# Editing a minibinder against a Eubacteriales protein-tyrosine-phosphatase

The target was a protein-tyrosine-phosphatase from Eubacteriales, possibly one domain of it: MINVAFVCMGNICRSPMAELIFKKMVKERGLELSFRITSFATHDCEEGNPIYPPAKKTLSEHGIIGGHTAKQISLADVKNNDYILVMDSSNLFDLLRLTGGEYGAKILKLCSFTSHPRDVADPWYTRDFEKAYRDIYDGCECFLDYLLKEKKEAFTDDKYH

The starting design was a 63-residue minibinder: QPLTDEELFRKMVTAVRQYAREHGEDKYLNADYSDKDNYELYDIFLEMGGTQAEFTESISSQP

Predicted starting complex, target first:
């Protein structure tokens, strides 16, 4: 079981998109029982709110349906996850402050796993939800590929053994 | 025990200088960082060839 949490500032756009994208991705690869996938915010400004409608619309245009309720990350949530995948440098620094500089090995920007490391821009401000979707999808795919190569022990042996 | 902004800044400067020392990056080891912010320090770490994982591990390993 690999516990993965996606994190952005408000938990209504980028991180719930990542949660739902990654859930579909692991299911399509037959790995859904190997993962526990959640998402959180660094701040409480959207606590209790659902996925932002334009983000939900973008997901549905890619065949992804799901619900979500925004929740601020706690220190317990950091401790209980194997990977904390943040969207941008601001999220990274917020979590380093929250944790007292501890747990840094598990706190990584999602798109640091890609061939072009970058931030996932906040579509709340850019208004480009499709670009956020594509950046998140790219990061999730590369992250899953990383896990399959580097953490073989966490998965049942592949179907050809 | 959360870090203040100042405490994180100091840890980030330390991470940059430790990496520079280990990799012979004299330019970055001897620089004055008093006019930099966290984003610039992180970018400098990456410019030296550091990875994000090395960065966050360096922060976590400091006293």
């Amino acid at each position: 079981m690999i516990n993965v949490a996606f994190v952005c500032m408000g938990n209504i756009c980028r991180s719930p998109m990542a949660e739902l994208i990654f859930k579909k991705m692991v299911k399509e690869r037959g790995l859904e029982l190997s993962f526990r996938i959640t998402s959180f915010a660094t701040h409480d400004c959207e606590e209790g709110n659902p996925i932002y409608p334009p983000a939900k619309k973008t997901l549905s245009e890619h065949g992804i349906i799901g619900g979500h309720t925004a929740k601020q990350i706690s220190l317990a949530d950091v401790k209980n996850n194997d990977y904390i995948l943040v969207m941008d440098s601001s999220n990274l620094f917020d979590l380093l402050r929250l944790t007292g500089g501890e747990y840094g090995a598990k706190i990584l920007k999602l798109c640091s796993f890609t061939s072009h490391p970058r931030d996932v821009a906040d579509p709340w401000y850019t208004r480009d939800f499709e670009k956020a979707y594509r950046d998140i999808y790219d990061g999730c795919e590369c992250f899953l590929d990383y896990l399959l190569k580097e953490k073989k022990e966490a998965f049942t042996d592949d179907k050809y053994h | 025990q959360p870090l203040t902004d100042e405490e994180l800044f100091r840890k980030m400067v330390t991470a940059v200088r430790q990496y520079a020392r280990e990799h012979g990056e004299d330019k970055y080891l001897n620089a004055d960082y008093s006019d930099k912010d966290n984003y610039e320090l992180y970018d400098i770490f990456l410019e030296m060839g550091g990875t994000q994982a090395e960065f966050t591990e360096s922060i976590s390993s400091q006293p």

The site comprised a helical stretch of the target bearing S89, S90, L92, F93, L96, R97 and L98, a loop from G100 to Y103, helical G104 and A105, a strand from I107 to K109, and S112. Residues numbered 89 or higher here belong to the target, and all lower numbers to the binder. The binder met the site with its N-terminal loop and helices 1, 3 and 4. Each variant was built on the running best, initially the starting design, and compared with it. All structures and binding effects described here were computed, not measured.

1. The first variant combined D5→E and E57→L. D5, in helix 1, formed a salt bridge with the target's R97, while E57, in helix 4, grazed A105. Computed binding was essentially unchanged, and the starting design was retained. E5 lay against R97 without the salt bridge, and L57 made no lasting contact, suggesting that the ion pair contributed little.

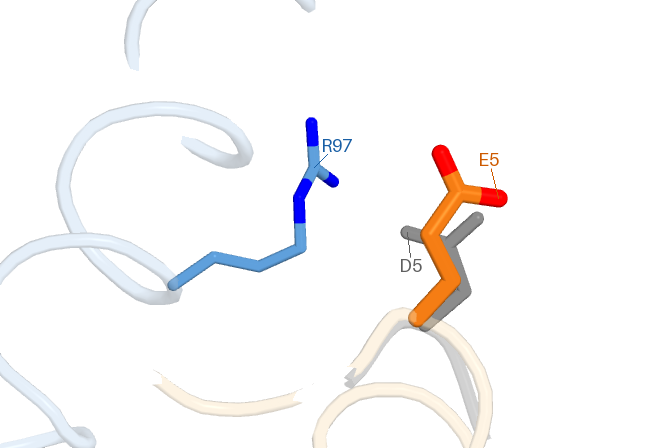
D5→E is shown beside the target's R97, with the old side chain gray, the new one orange and target residues blue. In every panel, a dashed line is a polar contact in that particular model; the text counts only contacts that most of the models share.

2. L8→I and M12→L both altered helix 1, where L8 rested against F93, L96 and R97, and M12 against F93. The pair was predicted to diminish binding greatly. L12 still reached F93 but I8 did not, and L3 lost its packing against R97. Isoleucine branches close to the backbone and may have fitted this patch poorly, although the effect of M12→L could not be separated.

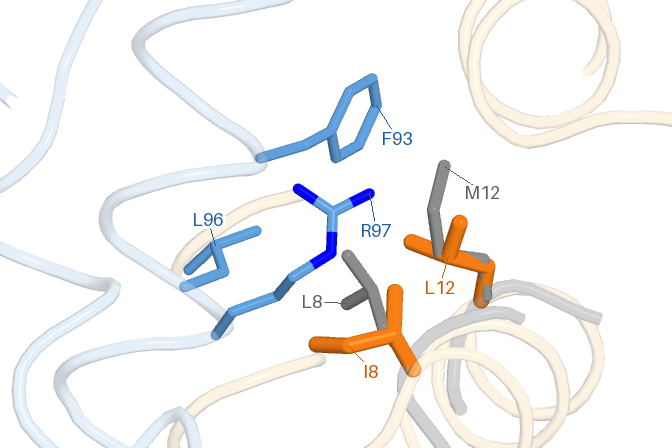
L8→I and M12→L are shown with the target's F93, L96 and R97.

3. D5→S replaced the salt-bridge partner of R97, and L8→F enlarged the residue touching F93, L96 and R97. The edits were computed to be about neutral and were not kept. S5 hydrogen-bonded to R97, and F8 preserved the leucine's contacts. Position 8 apparently had room for an aromatic ring, and the charge at position 5 again seemed dispensable.

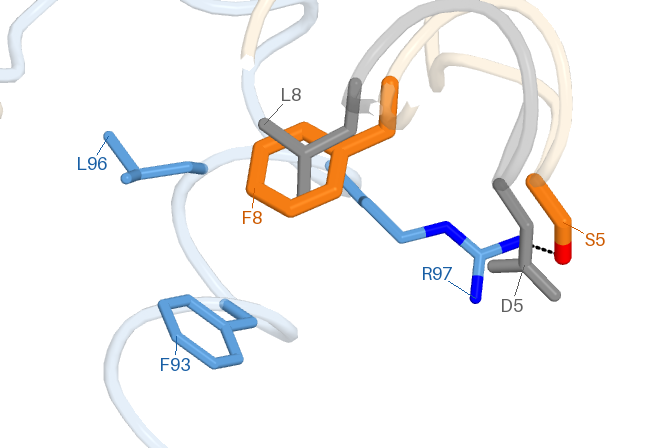
L8→F and D5→S appear alongside the target's F93, L96 and R97.

4. Next came Y42→M in helix 3 and T56→V in helix 4. Y42 lay across L92, F93 and K109, while T56 touched G104 and hydrogen-bonded to its backbone. Computed binding went down. M42 retained only F93, and V56 gained L92 but, lacking a hydroxyl, gave up the hydrogen bond. Either the narrower coverage or the lost polar contact could have been responsible.

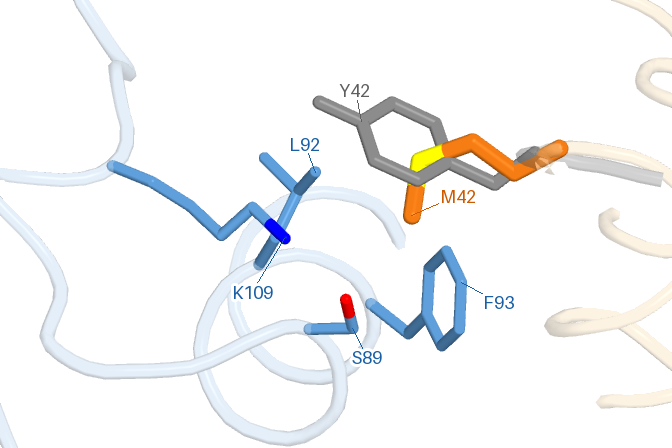
Y42→M is drawn with the target's S89, L92, F93 and K109.

5. L3→D and Y39→M were introduced together. L3, in the N-terminal loop, nestled against R97 and G100 and shared a backbone hydrogen bond with R97; Y39, in helix 3, covered S89, S90 and F93. The variant was expected to reduce affinity sharply. D3 held no stable contact, M39 missed S90, and L8 lost F93 and R97. An acid near R97 seemed a poor substitute for leucine's nonpolar packing, though the missing ring at position 39 may also have mattered.

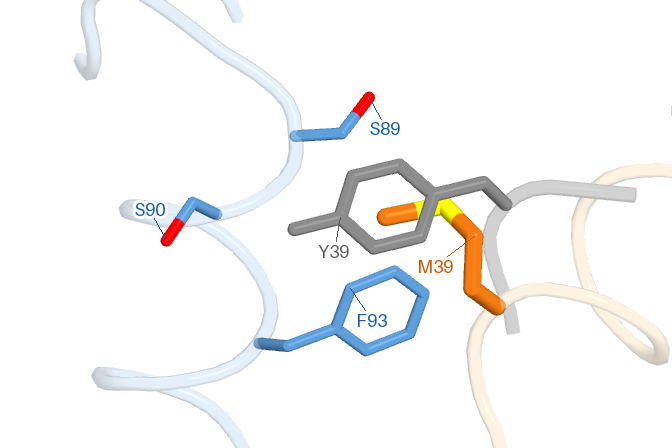
Y39→M is shown near the target's S89, S90 and F93.

6. L8→S was paired with M12→L, changing both helix 1 residues that touched F93, of which L8 also met L96 and R97. Computed binding fell steeply. S8 only brushed R97, and L12 scarcely reached F93. Small, polar serine probably left the hydrophobic patch uncovered, but M12→L, shared with variant 2, remained another possible cause.

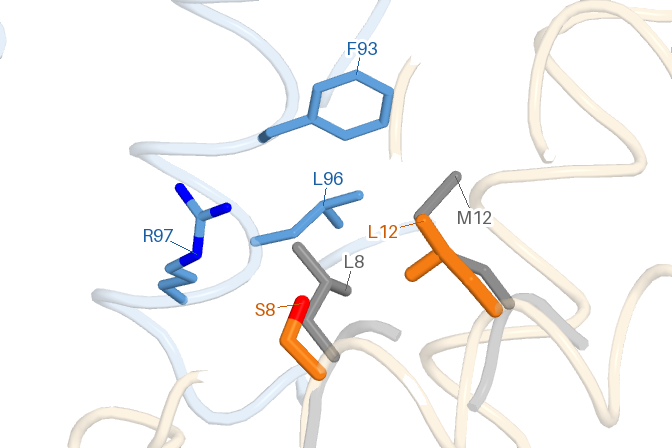
L8→S and M12→L are drawn with the target's F93, L96 and R97.

7. P2→G changed a loop residue that lightly touched R97, L98 and G100, and L8→R changed the leucine against F93, L96 and R97. The combination was computed to be highly unfavorable. No reliable binding arrangement emerged, so new contacts could not be assigned. Arginine would plausibly bring a positive charge onto a nonpolar surface beside R97, while glycine might loosen the loop.

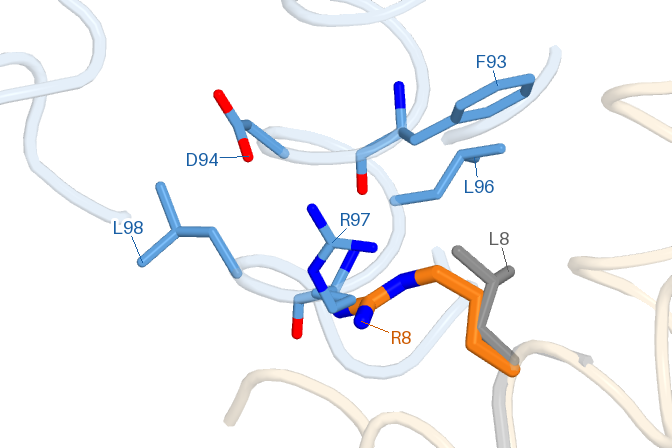
L8→R is laid onto the running best's pose, near the target's F93, L96 and R97.

8. P2→F and L8→F placed aromatic rings at the same two positions, where proline had skimmed R97, L98 and G100 and leucine had met F93, L96 and R97. This was predicted to diminish binding. F2 settled against L98 and F8 kept the leucine's partners, but I59 lost its packing and S60 a hydrogen bond at G101. Because L8→F was tolerated in variant 3, P2→F was the likelier cause, although D5→S might have masked a cost there.

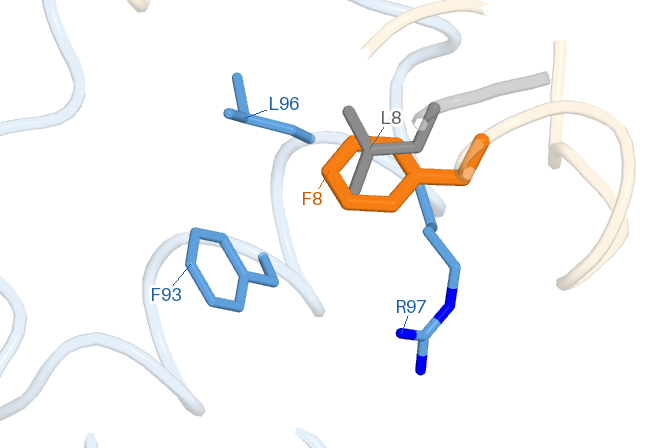
L8→F appears with the target's F93, L96 and R97.

9. Q52→M and F55→A both lay in helix 4. Q52 touched L108, K109 and S112, hydrogen-bonding to the K109 backbone and to S112, while F55 leaned on L92. A large reduction in affinity was expected. M52 contacted L92, L108 and K109 without hydrogen bonds, and A55 had no persistent partner. Y42 also lost L92 and F93, and M12 lost F93, suggesting that the F55 ring may have supported neighboring side chains.

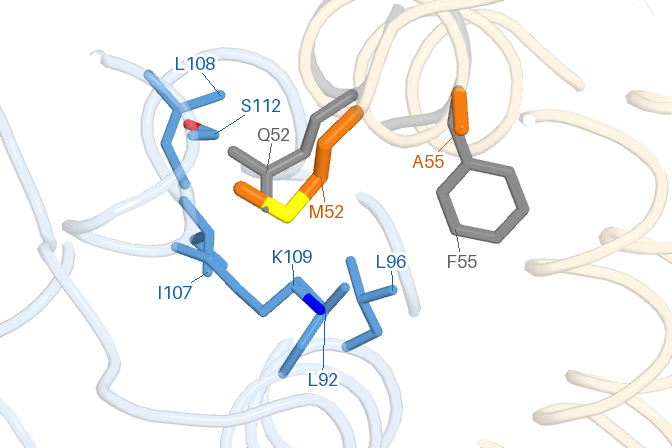
Q52→M and F55→A are shown with the target's L92, L108, K109 and S112.

10. F55→D and I59→A replaced the helix 4 side chains resting, respectively, on L92 and on L96 and G101. Computed binding dropped markedly, and the binder could not be placed with confidence. A carboxylate facing leucine, together with a gap where isoleucine had been, would be expected to undermine this hydrophobic face.

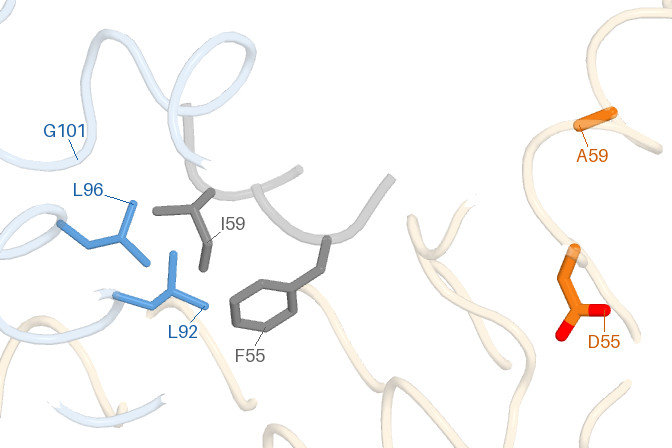
I59→A and F55→D are laid onto the running best's pose beside the target's L92, L96 and G101.

11. I59→L and S60→Q altered the end of helix 4. I59 contacted L96 and G101, and S60 hydrogen-bonded to the backbone of G101 and G104. The edits were computed to be unfavorable. L59 kept only L96, while Q60 lay against E102 without serine's hydrogen bonds. The exposed backbone of this glycine-rich region may have suited a short polar side chain better.

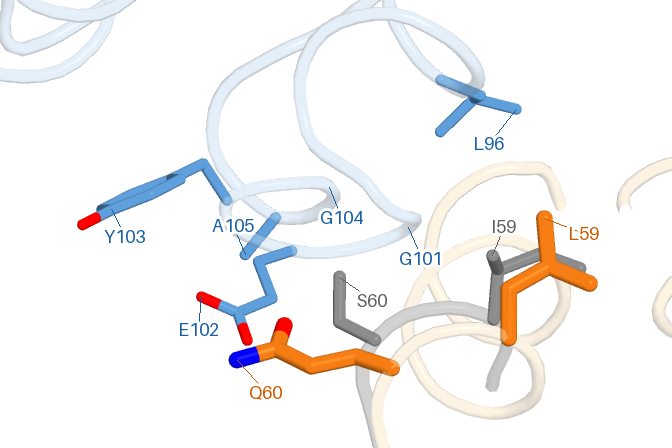
S60→Q and I59→L are drawn with the target's L96, G101, E102 and G104.

12. Y39→F and Y42→R changed the two interface tyrosines of helix 3, the first touching S89, S90 and F93, the second L92, F93 and K109. They were predicted to diminish binding severely, and no dependable bound structure was obtained. F39 would lack a polar group for the serines, while R42 would exchange a ring for a positive charge near K109. Either might have contributed.

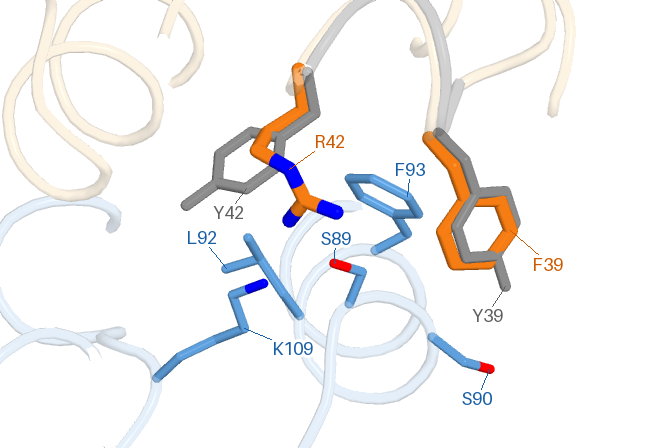
Y42→R and Y39→F are laid onto the running best's pose near the target's S89, S90, F93 and K109.

13. Q1→Y replaced a terminal residue in faint contact with G100, and L8→A shortened the side chain against F93, L96 and R97. Computed binding went far down, with no trustworthy placement of the binder. Since Q1 was peripheral, the lost bulk at position 8 was the more plausible explanation, in keeping with variant 6.

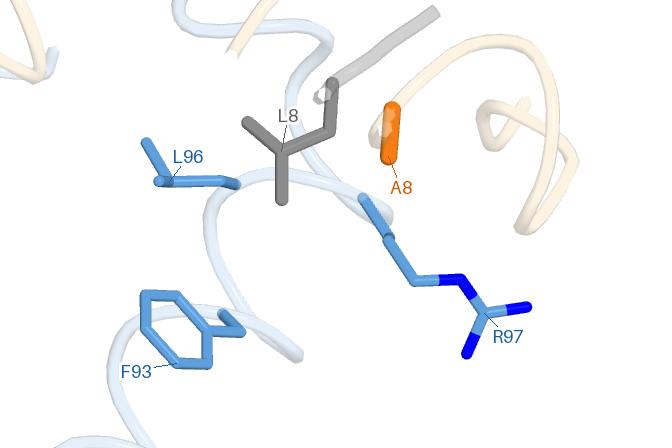
L8→A is shown beside the target's F93, L96 and R97.

14. N38→L and Y39→H changed adjacent residues of helix 3. Both had touched F93, and Y39 also S89 and S90. The pair was predicted to boost binding and became the running best. L38 lay against F93, while H39 kept the tyrosine's partners and added a hydrogen bond to S90. Leucine probably offered F93 a better nonpolar surface, and histidine combined a ring with a well-placed polar atom, but neither edit was tested alone.

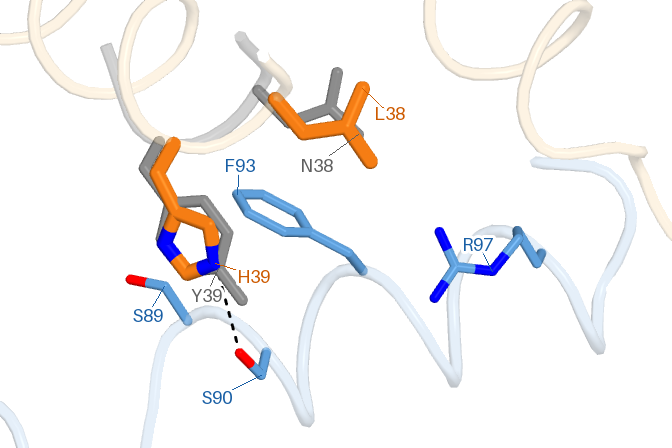
Y39→H and N38→L appear with the target's S89, S90 and F93.

15. On this new background, H39→M and Y42→R were introduced. H39 had contacted S89, S90 and F93, with a hydrogen bond to S90, and Y42 had covered L92 and F93. The variant was expected to reduce affinity substantially. M39 lost S90 altogether. R42 hydrogen-bonded to S89 and kept F93, but left L92 and sat close to the like charge of K109. Repulsion there would also fit variant 12, just as the loss of S90 echoed variant 5.

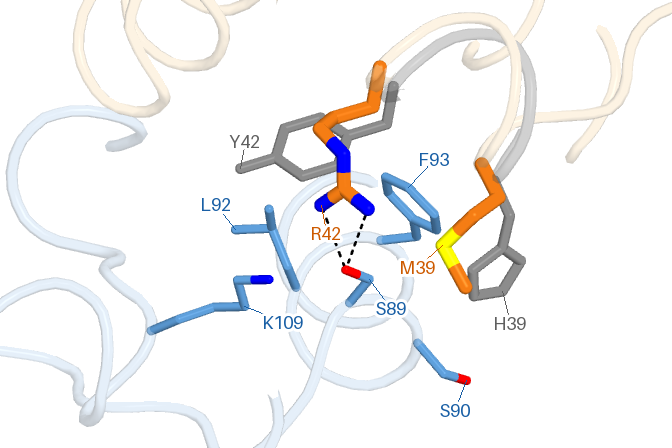
Y42→R and H39→M are drawn with the target's S89, S90, L92, F93 and K109.

16. Q52→N and A53→Q were made in helix 4. In the running best, Q52 touched L108 and K109 and hydrogen-bonded to the backbone of I107 and K109, whereas A53 had no regular partner. Computed binding went up, and both edits were carried forward. N52 kept the K109 hydrogen bond and touched S112, Q53 took over L108, and T56 gained L92 and a hydrogen bond to the I107 backbone. The shorter amide and its longer neighbor may together have seated the helix better along the strand.

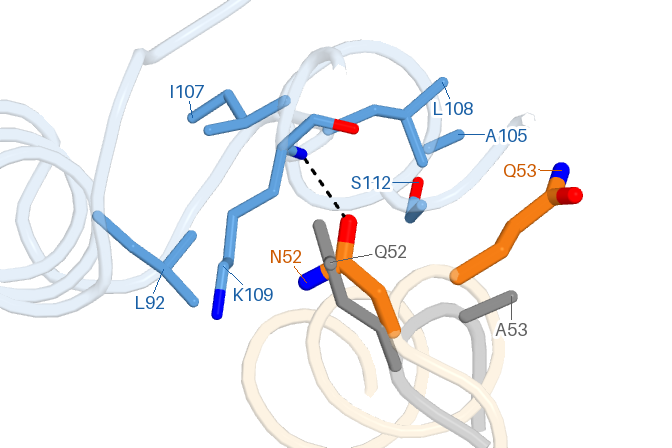
Q52→N and A53→Q are shown with the target's I107, L108, K109 and S112.

17. Y42→W enlarged the ring lying on L92, F93 and K109, and N52→I replaced the amide that touched K109 and S112 and hydrogen-bonded to the K109 backbone. The combination was computed to be strongly unfavorable. W42 touched S89 in place of K109, I52 met L92, L108 and K109 without a hydrogen bond, and T56 lost its recent gains. As in variant 9, nonpolar packing seemed unable to replace an amide at the strand, though tryptophan's bulk may have contributed.

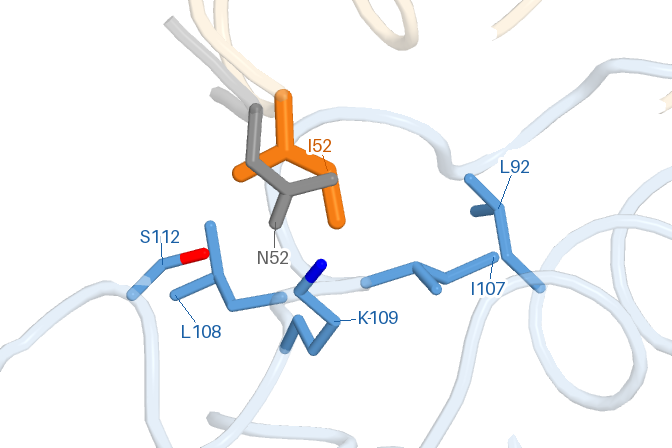
N52→I appears beside the target's L92, L108, K109 and S112.

The best design overall was variant 16, carrying N38→L, Y39→H, Q52→N and A53→Q. Its interface was modelled with confidence, and it was predicted to bind far better than the starting design.

Its sequence was: QPLTDEELFRKMVTAVRQYAREHGEDKYLNADYSDKDLHELYDIFLEMGGTNQEFTESISSQP

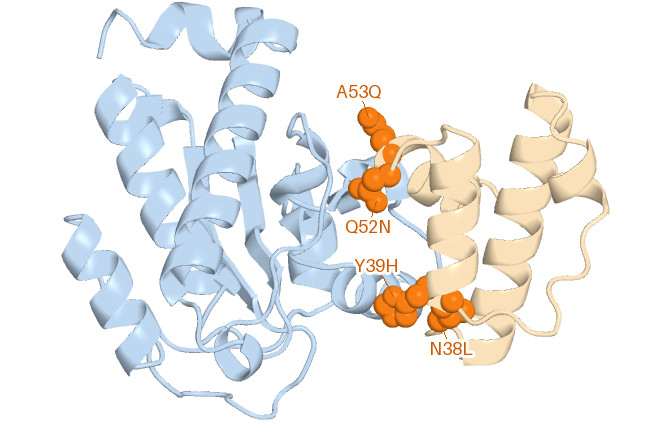
The final complex is shown with the target pale blue, the binder pale orange and the side chains that differ from the start as orange spheres.

The predictions favored a binder that covered the target's L92, F93 and L96 with sizeable hydrophobic side chains: leucine or perhaps phenylalanine at 8, methionine at 12, leucine at 38, tyrosine at 42, phenylalanine at 55 and isoleucine at 59, with L3 against R97. Around this patch they favored polar groups of suitable reach: histidine at 39 for S90, asparagine at 52 for the K109 backbone with glutamine at 53 against L108, threonine at 56 for the backbone of G104 and I107, and serine at 60 beside G101. Positions 5 and 57 appeared tolerant. Because edits came in pairs, these individual preferences remained inferences. The computed results argued against small or charged residues on the hydrophobic patch, isoleucine at 8 together with leucine at 12, an acid at 3, methionine at 39, a positive charge at 42 near K109, and nonpolar replacements for the hydrogen-bonding residues of helix 4.